Researcher: The target is an iron-containing alcohol dehydrogenase from Clostridium butyricum, possibly just one domain of it: MLQQVEIKKLSNHTKNLGKSIFIVASPNGIKRTQSVIEESFYDTEKKLVFEAFNGECSKKEIDRLRQNLRENVCDIVIGIGGGKIFDTVKAVAYYEGIPVVR

The starting binder is an antibody Fv: VH: EVQLVESGGGLVQPGGSLRLSCAASGYTFKVGDIHWVRQAPGKGLEWIGGINPKKGKTIFSPKFKGRFTISADTSKNTAYLQMNSLRAEDTAVYYCARSLNTYSLIYWGQGTLVTVSS VL: DIQMTQSPSSLSASVGDRVTITCRASSSSPSSYYHWYQQKPGKAPKLLIYSASLLQSGVPSRFSGSRSGTDFTLTISSLQPEDFATYYCQQSDFDTKPYTFGQGTKVEIK

Computed backbone of the complex, before any changes:
Amino acid sequence: MLQQVEIKKLSNHTKNLGKSIFIVASPNGIKRTQSVIEESFYDTEKKLVFEAFNGECSKKEIDRLRQNLRENVCDIVIGIGGGKIFDTVKAVAYYEGIPVVR
Amino acid sequence: EVQLVESGGGLVQPGGSLRLSCAASGYTFKVGDIHWVRQAPGKGLEWIGGINPKKGKTIFSPKFKGRFTISADTSKNTAYLQMNSLRAEDTAVYYCARSLNTYSLIYWGQGTLVTVSS
Amino acid sequence: DIQMTQSPSSLSASVGDRVTITCRASSSSPSSYYHWYQQKPGKAPKLLIYSASLLQSGVPSRFSGSRSGTDFTLTISSLQPEDFATYYCQQSDFDTKPYTFGQGTKVEIK
């Protein structure tokens, strides 16, 4: 059973997973969580890349996110939000061969 | 709410020294880098340097290394810009700003004017 | 160190126009971020876009940013009276490299 990771503790749960972190959430999810996530990672030398989810788990959206992830050289994917986001980031992580955190 | 307030600006003669302060409130001071950015009248933004207040580590633009130093006092929630050997071209508004792990300058002070003139 | 070259230096536009400002980084780095700021006379700069394409909280949706390699674009889809300002792109680095600003683009009333 994958449990939802507490946002304030994200740096602990990703400590050994990678250096460049791709974070996918709805636009409102990003607004709600960004400062807490950034504070969690302060002084860790991790790169954070936030990307807004367009609302649909589609091949087009998965491909868009994969391209953005590659341009930013991310090696971990984090999904924040509901089931559509989690399904999308799981697919992105699967195709890129990298870890996913929920 | 996060607030940054610069102080210590004023008129100073060429060759003089001045210390600017950036007083921070509304957040845990050790969480977030403090940066100094200046803007000469009618000119663009120029990054001077920054400090990690938790570790005391500083990074400078090569242009300012040697004449300017940056420090922080975590007991006072304040960062400082020490400017030495001032020249007329150092006349500018000096801002402090805070960054986190998207490395953008999210929060800015209102700036303090430094005028270097005889 | 990465230099940011901004174009154009200034432009004149009317309310309702689509405005595009570009910025080019002198090199690519996996440790770099790219941001856009707005500055009005007598005020501190304000973050508009971070990480090339993400809209900062409280910024109207008519602002957007995009990236293609080392080329970065700020677009205002329909210019409003409050958008007449100077815009700066900026590169930041999470490694030990200096931060750098573009020289700015002044958007003026036509």
């Amino acid at each position: 059973m994958l449990q939802q990771v507490e946002i304030k503790k994200l740096s602990n749960h990703t400590k050994n997973l990678g250096k460049s972190i791709f974070i996918v959430a709805s636009p409102n999810g990003i607004k709600r969580t960004q400062s807490v996530i950034e504070e969690s990672f302060y002084d860790t030398e991790k790169k954070l890349v936030f990307e807004a989810f367009n609302g649909e788990c589609s091949k087009k959206e998965i491909d868009r996110l994969r391209q953005n992830l590659r341009e930013n050289v991310c090696d971990i994917v984090i999904g924040i939000g509901g089931g559509k986001i989690f399904d999308t980031v799981k697919a992105v992580a699967y195709y890129e061969g990298i870890p996913v955190v929920r | 709410e996060v607030q940054l307030v610069e102080s210590g600006g004023g008129l100073v003669q060429p060759g003089g020294s001045l210390r600017l302060s950036c007083a921070a409130s509304g957040y845990t001071f050790k969480v977030g880098d403090i940066h100094w950015v200046r803007q000469a009248p009618g000119k663009g933004l120029e990054w001077i340097g920054g400090i990690n207040p938790k570790k005391g580590k500083t990074i400078f633009s090569p242009k300012f290394k040697g004449r300017f130093t940056i420090s922080a006092d975590t007991s006072k929630n304040t960062a400082y810009l020490q400017m030495n050997s001032l020249r007329a071209e150092d006349t500018a508004v000096y801002y402090c700003a805070r960054s986190l792990n998207t490395y953008s300058l999210i929060y800015w002070g209102q700036g303090t004017l430094v005028t270097v003139s005889s | 160190d990465i230099q940011m070259t901004q174009s154009p230096s200034s432009l004149s536009a009317s309310v309702g126009d689509r405005v595009t400002i570009t910025c080019r980084a002198s090199s690519s780095s996996p440790s770099s971020y790219y941001h856009w700021y707005q500055q009005k006379p007598g005020k501190a700069p304000k973050l508009l876009i971070y990480s090339a394409s993400l809209l900062q909280s409280g910024v109207p949706s008519r602002f957007s940013g995009s990236r293609s390699g080392t080329d970065f674009t700020l677009t205002i889809s329909s210019l409003q009276p409050e958008d007449f300002a100077t815009y700066y792109c900026q590169q930041s680095d999470f490694d030990t490299k200096p931060y750098t600003f573009g020289q700015g683009t002044k958007v003026e009333i036509k």

Where do they meet?

Modeller: The site includes helical residues Gln34, Glu38 and Glu39, a loop bearing Tyr42, Asp43, Glu45 and Lys46, and a strand from Lys47 to Phe50. Target residues carry no prefix, while H: and L: mark the antibody's heavy and light chains, each numbered sequentially. The heavy chain mostly faces the helix and loop, and the light chain mostly the strand. All structures and binding outcomes here are computed estimates, and none has been measured.

Researcher: With the starting design as the reference, what does L:Tyr33Phe do?

Modeller: Computed binding goes down. In CDR-L1, L:Tyr33 lies against Lys47 and Leu48 and hydrogen-bonds to the Leu48 backbone. Phenylalanine keeps the ring but lacks the hydroxyl, which may matter in this setting. The mutant has no reliable pose to confirm that.

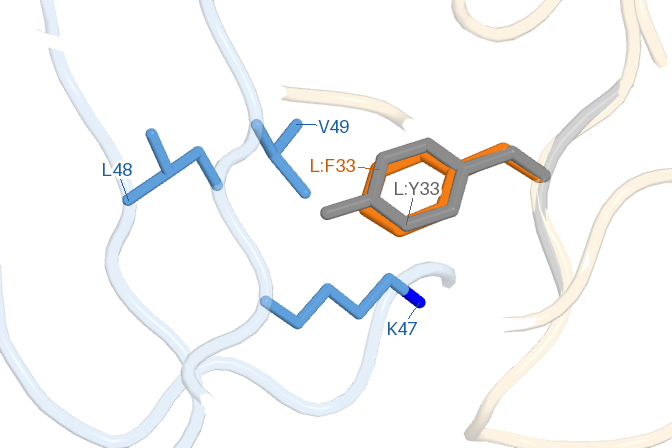
L:Tyr33Phe, laid onto the earlier design's pose, near Lys47, Leu48 and Val49, with the old side chain gray, the new one orange and target residues blue. The close-ups each come from a single predicted structure, whose polar contacts are dashed; the text goes by what most predictions agree on, which may be fewer bonds.

Researcher: And H:Pro53Ser, in CDR-H2?

Modeller: It is expected to be a weaker binder. H:Pro53 only grazes Tyr42, and the mutant cannot be placed with confidence. Serine could loosen the loop, but the contacts don't explain the drop.

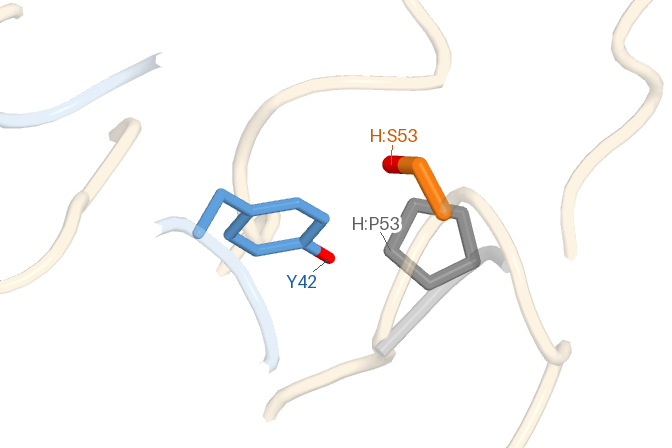
H:Pro53Ser beside Tyr42.

Researcher: What about H:Lys54Phe/L:Phe94Tyr?

Modeller: That mutant comes out behind in the prediction. H:Lys54 forms a salt bridge with Asp43, which phenylalanine cannot make, and L:Phe94 in CDR-L3 rests on Lys47, where tyrosine adds a polar group. With the new pose uncertain, either swap could be responsible.

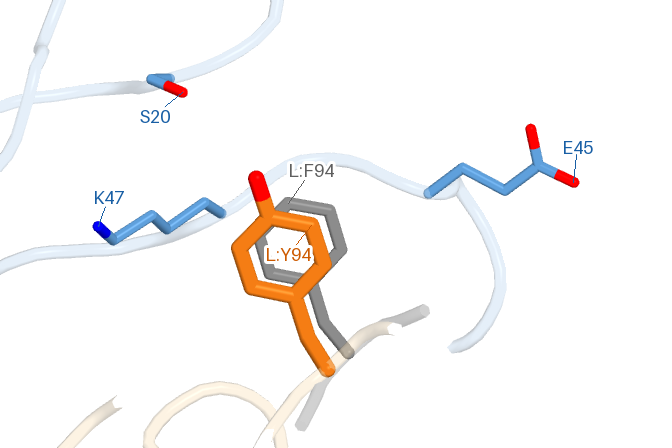
L:Phe94Tyr with Ser20, Glu45 and Lys47.

Researcher: How does H:Gly32Pro/H:Leu100Ile fare?

Modeller: It is inferior by the score. H:Gly32 in CDR-H1 just brushes Tyr42, while H:Leu100 in CDR-H3 leans on Glu38 and Glu39. Proline restricts the backbone and isoleucine branches close to it, so either might disturb its loop. No dependable pose emerges.

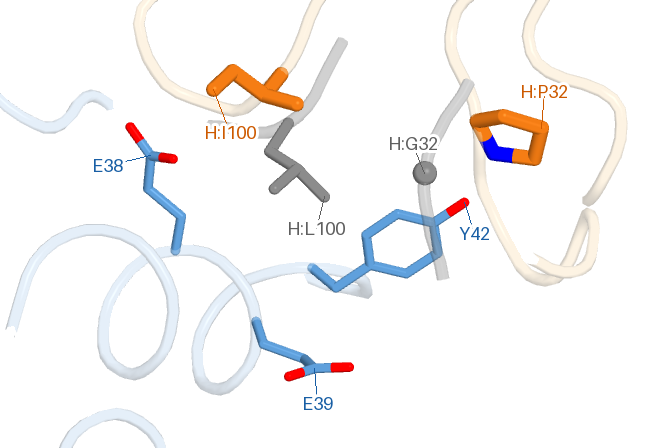
H:Gly32Pro and H:Leu100Ile near Glu38, Glu39 and Tyr42.

Researcher: What happens with L:Pro98Leu, in CDR-L3?

Modeller: Computed binding goes up, and this becomes the reference. Neither residue makes lasting contact with the target, but nearby L:Phe94 now lies against Glu45 and Lys46 as well as Lys47. The benefit looks indirect: removing the proline may let the loop seat that ring more fully.

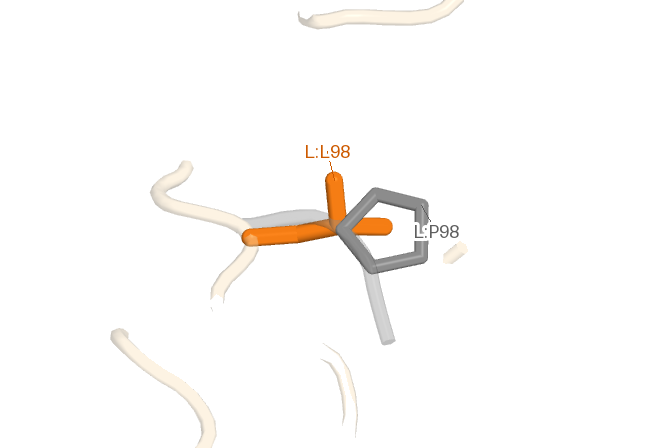
L:Pro98Leu, with no target residue close enough to draw.

Researcher: And H:Arg98His, at the base of CDR-H3?

Modeller: Predicted binding is about level, so the reference stays. Arginine forms a salt bridge with Glu39, whereas the shorter, mostly neutral histidine holds no steady contact. The H:Lys54 bridge to Asp43 and the H:Thr102 backbone hydrogen bond to Glu38 also go. The contacts don't explain why this costs so little.

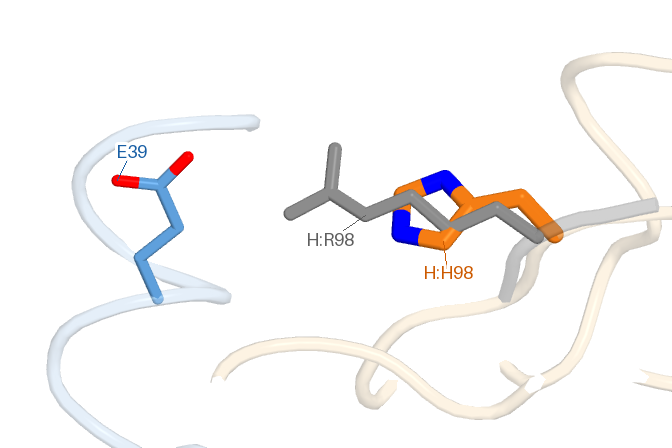
H:Arg98His near Glu39.

Researcher: What of H:Arg98Lys/L:Tyr33Leu/L:Tyr50Ser/L:Leu54Ile?

Modeller: It is less likely to bind, by the model, and its placement is unresolved. Lysine keeps the charge facing Glu39, but leucine removes the ring against Lys47 and Leu48. Framework residue L:Tyr50 touches and hydrogen-bonds to Gln34, probably beyond serine's reach, and isoleucine reshapes the CDR-L2 side chain resting on Phe50. No single swap can be blamed.

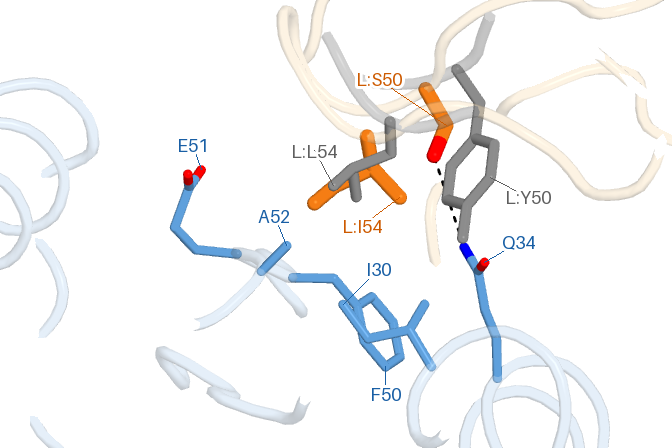
L:Tyr50Ser and L:Leu54Ile near Gln34 and Phe50.

Researcher: And H:Val31Ile/H:Leu100Thr?

Modeller: Computed binding goes down. H:Val31 in CDR-H1 sits against Glu39 and Tyr42, where isoleucine adds bulk. Threonine puts a polar, branched side chain where leucine meets Glu38 and Glu39. Either might fit less well, though there is no trustworthy pose to inspect.

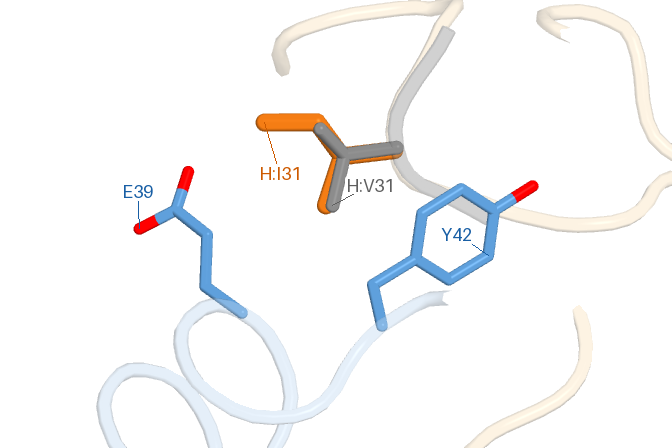
H:Val31Ile with Glu39 and Tyr42.

Researcher: What does H:Asp33Ala/L:Phe94Ser give?

Modeller: It is expected to be a much weaker binder, with no settled pose. H:Asp33 in CDR-H1 touches and hydrogen-bonds to Tyr42, and L:Phe94 covers Glu45, Lys46 and Lys47. Alanine's side chain cannot hydrogen-bond, and serine offers little surface to those long side chains. Both losses plausibly hurt, in unknown shares.

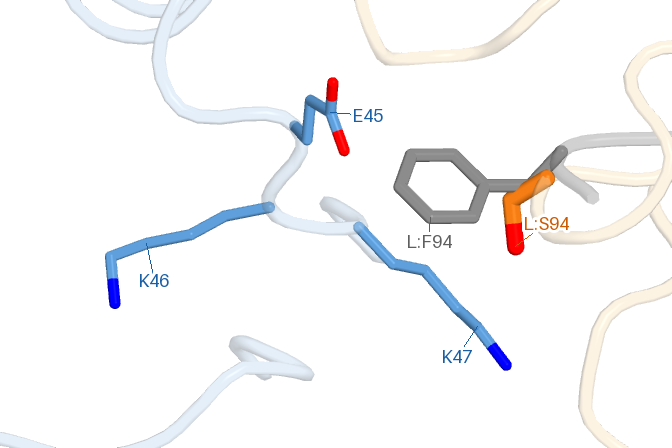
L:Phe94Ser beside Glu45, Lys46 and Lys47.

Researcher: How about L:Pro30Gly/L:Tyr33Trp, both in CDR-L1?

Modeller: The prediction is essentially unchanged, and the reference stays. Glycine loses proline's contact with Val73 but keeps the backbone hydrogen bond to Lys47. Tryptophan gives up packing against Leu48, yet still rests on Lys47 and bonds to the Leu48 backbone. This loop seems to tolerate some variation while it holds the strand.

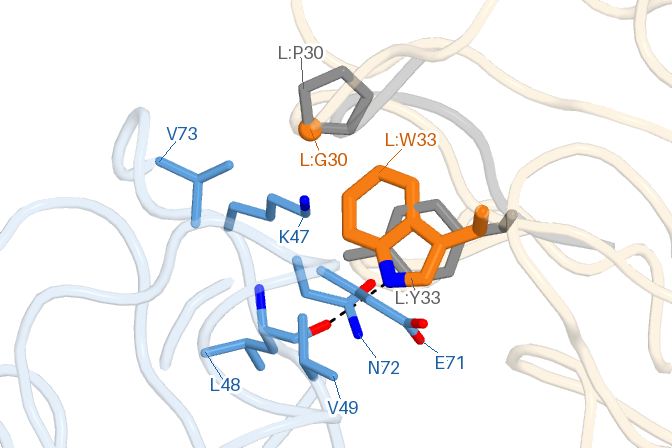
L:Pro30Gly and L:Tyr33Trp near Lys47, Leu48 and Val73.

Researcher: And H:Asn101Tyr, in CDR-H3?

Modeller: It comes out far behind in the prediction. H:Asn101 nestles among Glu38, Phe41 and Leu48, hydrogen-bonding to the backbones of Phe41 and Lys46 and, through its own backbone, to Glu38. A small amide suits that close, polar space. Tyrosine is probably too large, although the mutant yields no convincing pose.

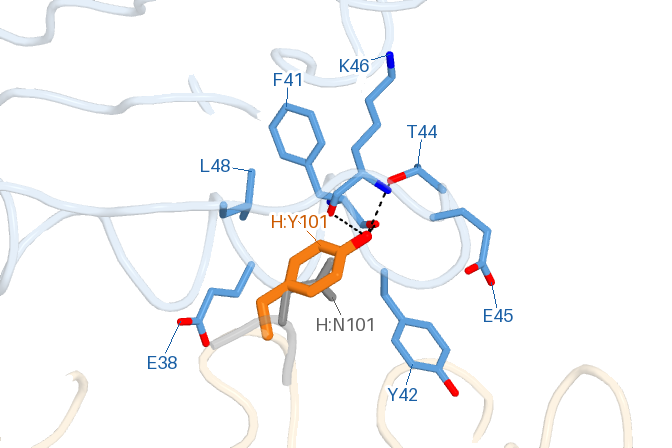
H:Asn101Tyr among Glu38, Phe41, Lys46 and Leu48.

Researcher: What about H:Gly32Ala/H:Arg98Tyr/L:Tyr50Phe/L:Ser57Asp?

Modeller: Computed binding goes down sharply, and the pose is uncertain. Alanine adds a methyl near Tyr42, tyrosine removes the charge facing Glu39, phenylalanine lacks the hydroxyl for Gln34, and aspartate adds charge where CDR-L2 skims Lys31. Histidine was tolerated in place of H:Arg98, so losing that salt bridge alone seems an insufficient explanation.

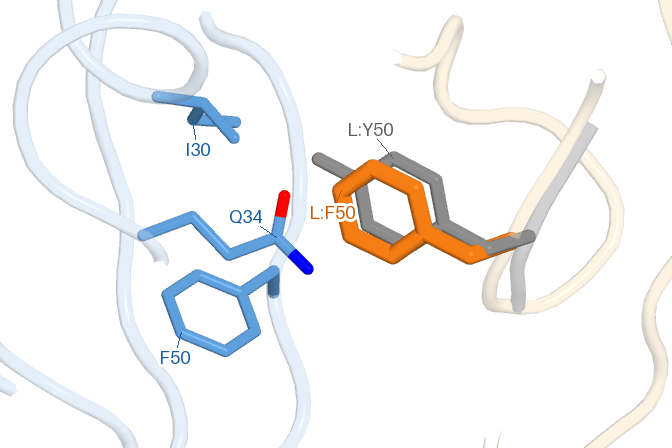
L:Tyr50Phe with Ile30, Gln34 and Phe50.

Researcher: And H:Gly32Ser/L:Tyr33Phe?

Modeller: It is superior by the score and becomes the reference. Serine, like glycine, only grazes Tyr42. L:Phe33 loses the Leu48 contacts, hydrogen bond included, and lies on Lys47 and Val49, whose hydrocarbon parts suit a nonpolar ring. H:Asn52 gains packing on Tyr42, H:Leu100 moves from Glu39 to Ser35, and H:Asn101 leaves Phe41 and meets Gln34.

L:Tyr33Phe alone lowered predicted binding in the starting design, so context matters. Both H:Ser32 and L:Leu98 now accompany it, and their contributions cannot be separated.

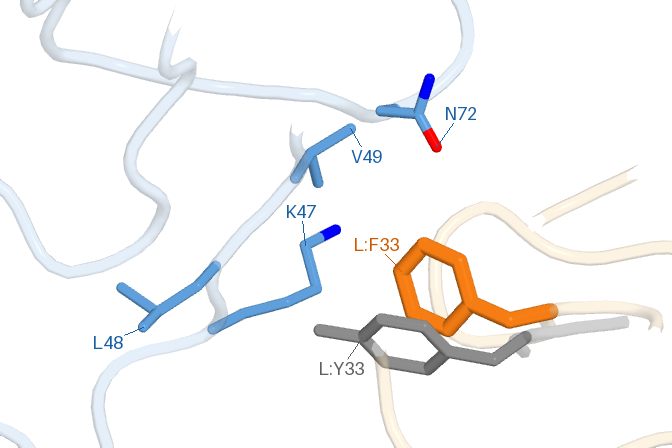
L:Tyr33Phe near Lys47, Leu48, Val49 and Asn72.

Researcher: What does H:Lys30Thr do, in CDR-H1?

Modeller: Computed binding holds about steady, and the swap is not kept. Both residues have only glancing contact with Tyr42, and H:Lys54 stops resting on Asp43. The side chain at this peripheral position appears to matter little.

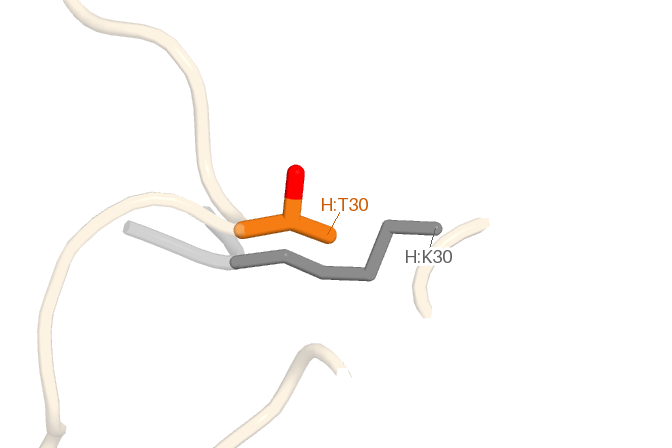
H:Lys30Thr, with no target residue near enough to show.

Researcher: And H:Ser32Asn?

Modeller: It is far less likely to bind, by the model. Asparagine brushes Glu39 as well as Tyr42, and H:Lys54 loses its packing on Asp43. The previous mutant lost that too without harm, so the contacts don't account for the drop. A larger side chain may strain CDR-H1.

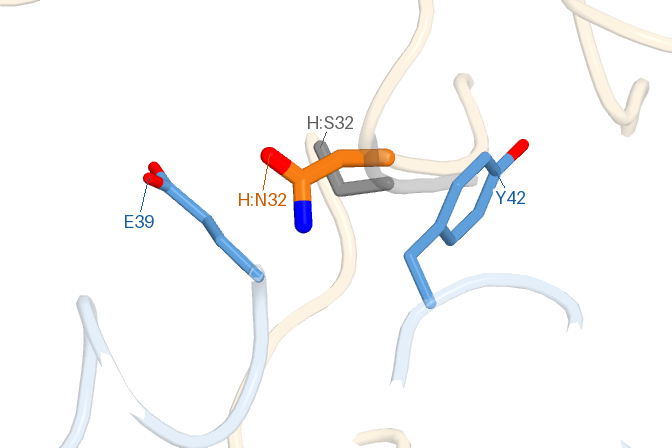
H:Ser32Asn near Glu39 and Tyr42.

Researcher: What about H:Lys30Thr/H:Pro53Ser/H:Leu100Ala/L:Ser31Asp?

Modeller: It is expected to be a stronger binder and becomes the reference. In CDR-L1, L:Asp31 forms a salt bridge with Lys47, which serine hardly touched. H:Ser53 makes a backbone hydrogen bond to Tyr42, and H:Lys54 now leans on that ring too. H:Ala100 gives up leucine's contact with Ser35 and just skims Glu38, while H:Thr30 stays marginal. The new polar contacts plausibly help, but no swap is isolated here, and H:Pro53Ser alone came out behind earlier.

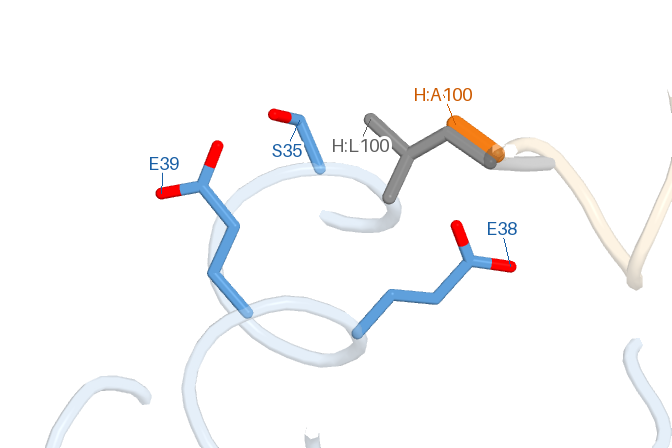
H:Leu100Ala with Ser35, Glu38 and Glu39.

Researcher: Which design is best overall?

Modeller: That last mutant, which carries H:Lys30Thr/H:Gly32Ser/H:Pro53Ser/H:Leu100Ala/L:Ser31Asp/L:Tyr33Phe/L:Pro98Leu. It comes out far ahead of the start in the prediction, with moderate confidence in the interface: VH: EVQLVESGGGLVQPGGSLRLSCAASGYTFTVSDIHWVRQAPGKGLEWIGGINSKKGKTIFSPKFKGRFTISADTSKNTAYLQMNSLRAEDTAVYYCARSANTYSLIYWGQGTLVTVSS VL: DIQMTQSPSSLSASVGDRVTITCRASSSSPDSFYHWYQQKPGKAPKLLIYSASLLQSGVPSRFSGSRSGTDFTLTISSLQPEDFATYYCQQSDFDTKLYTFGQGTKVEIK

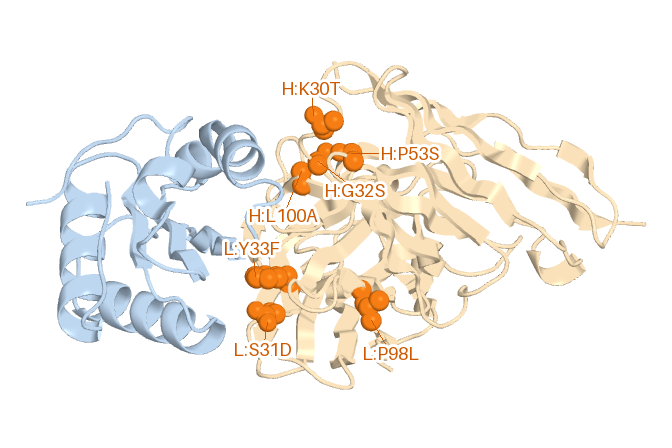
The whole final complex, with the target pale blue, the binder pale orange and side chains that differ from the start as orange spheres.

Researcher: So what does this target want from a binder?

Modeller: The predictions favor polar partners around Tyr42 and Asp43: hydrogen bonds from H:Asp33, H:Asn52 and the H:Ser53 backbone, and a positive charge at H:Lys55. Along the helix, they favor compact H:Asn101 and H:Thr102 against Gln34 and Glu38, with L:Tyr50 also bonding to Gln34. H:Arg98 pairs with Glu39 but appears replaceable by histidine.

Along the strand and the loop leading into it, they favor aromatic rings, L:Phe33 on Lys47 and Val49 and L:Phe94 across Glu45 to Lys47, with acidic L:Asp31 facing Lys47. Backbone hydrogen bonds involving Lys47 and Leu48, from L:Pro30 and H:Tyr103, complete that edge, and L:Leu98 seems to help indirectly.

They disfavor tyrosine in place of H:Asn101, asparagine in place of H:Ser32, and trimming H:Asp33 and L:Phe94 together. Swaps that come out behind alone can still belong in a favored combination, so each needs judging in its context.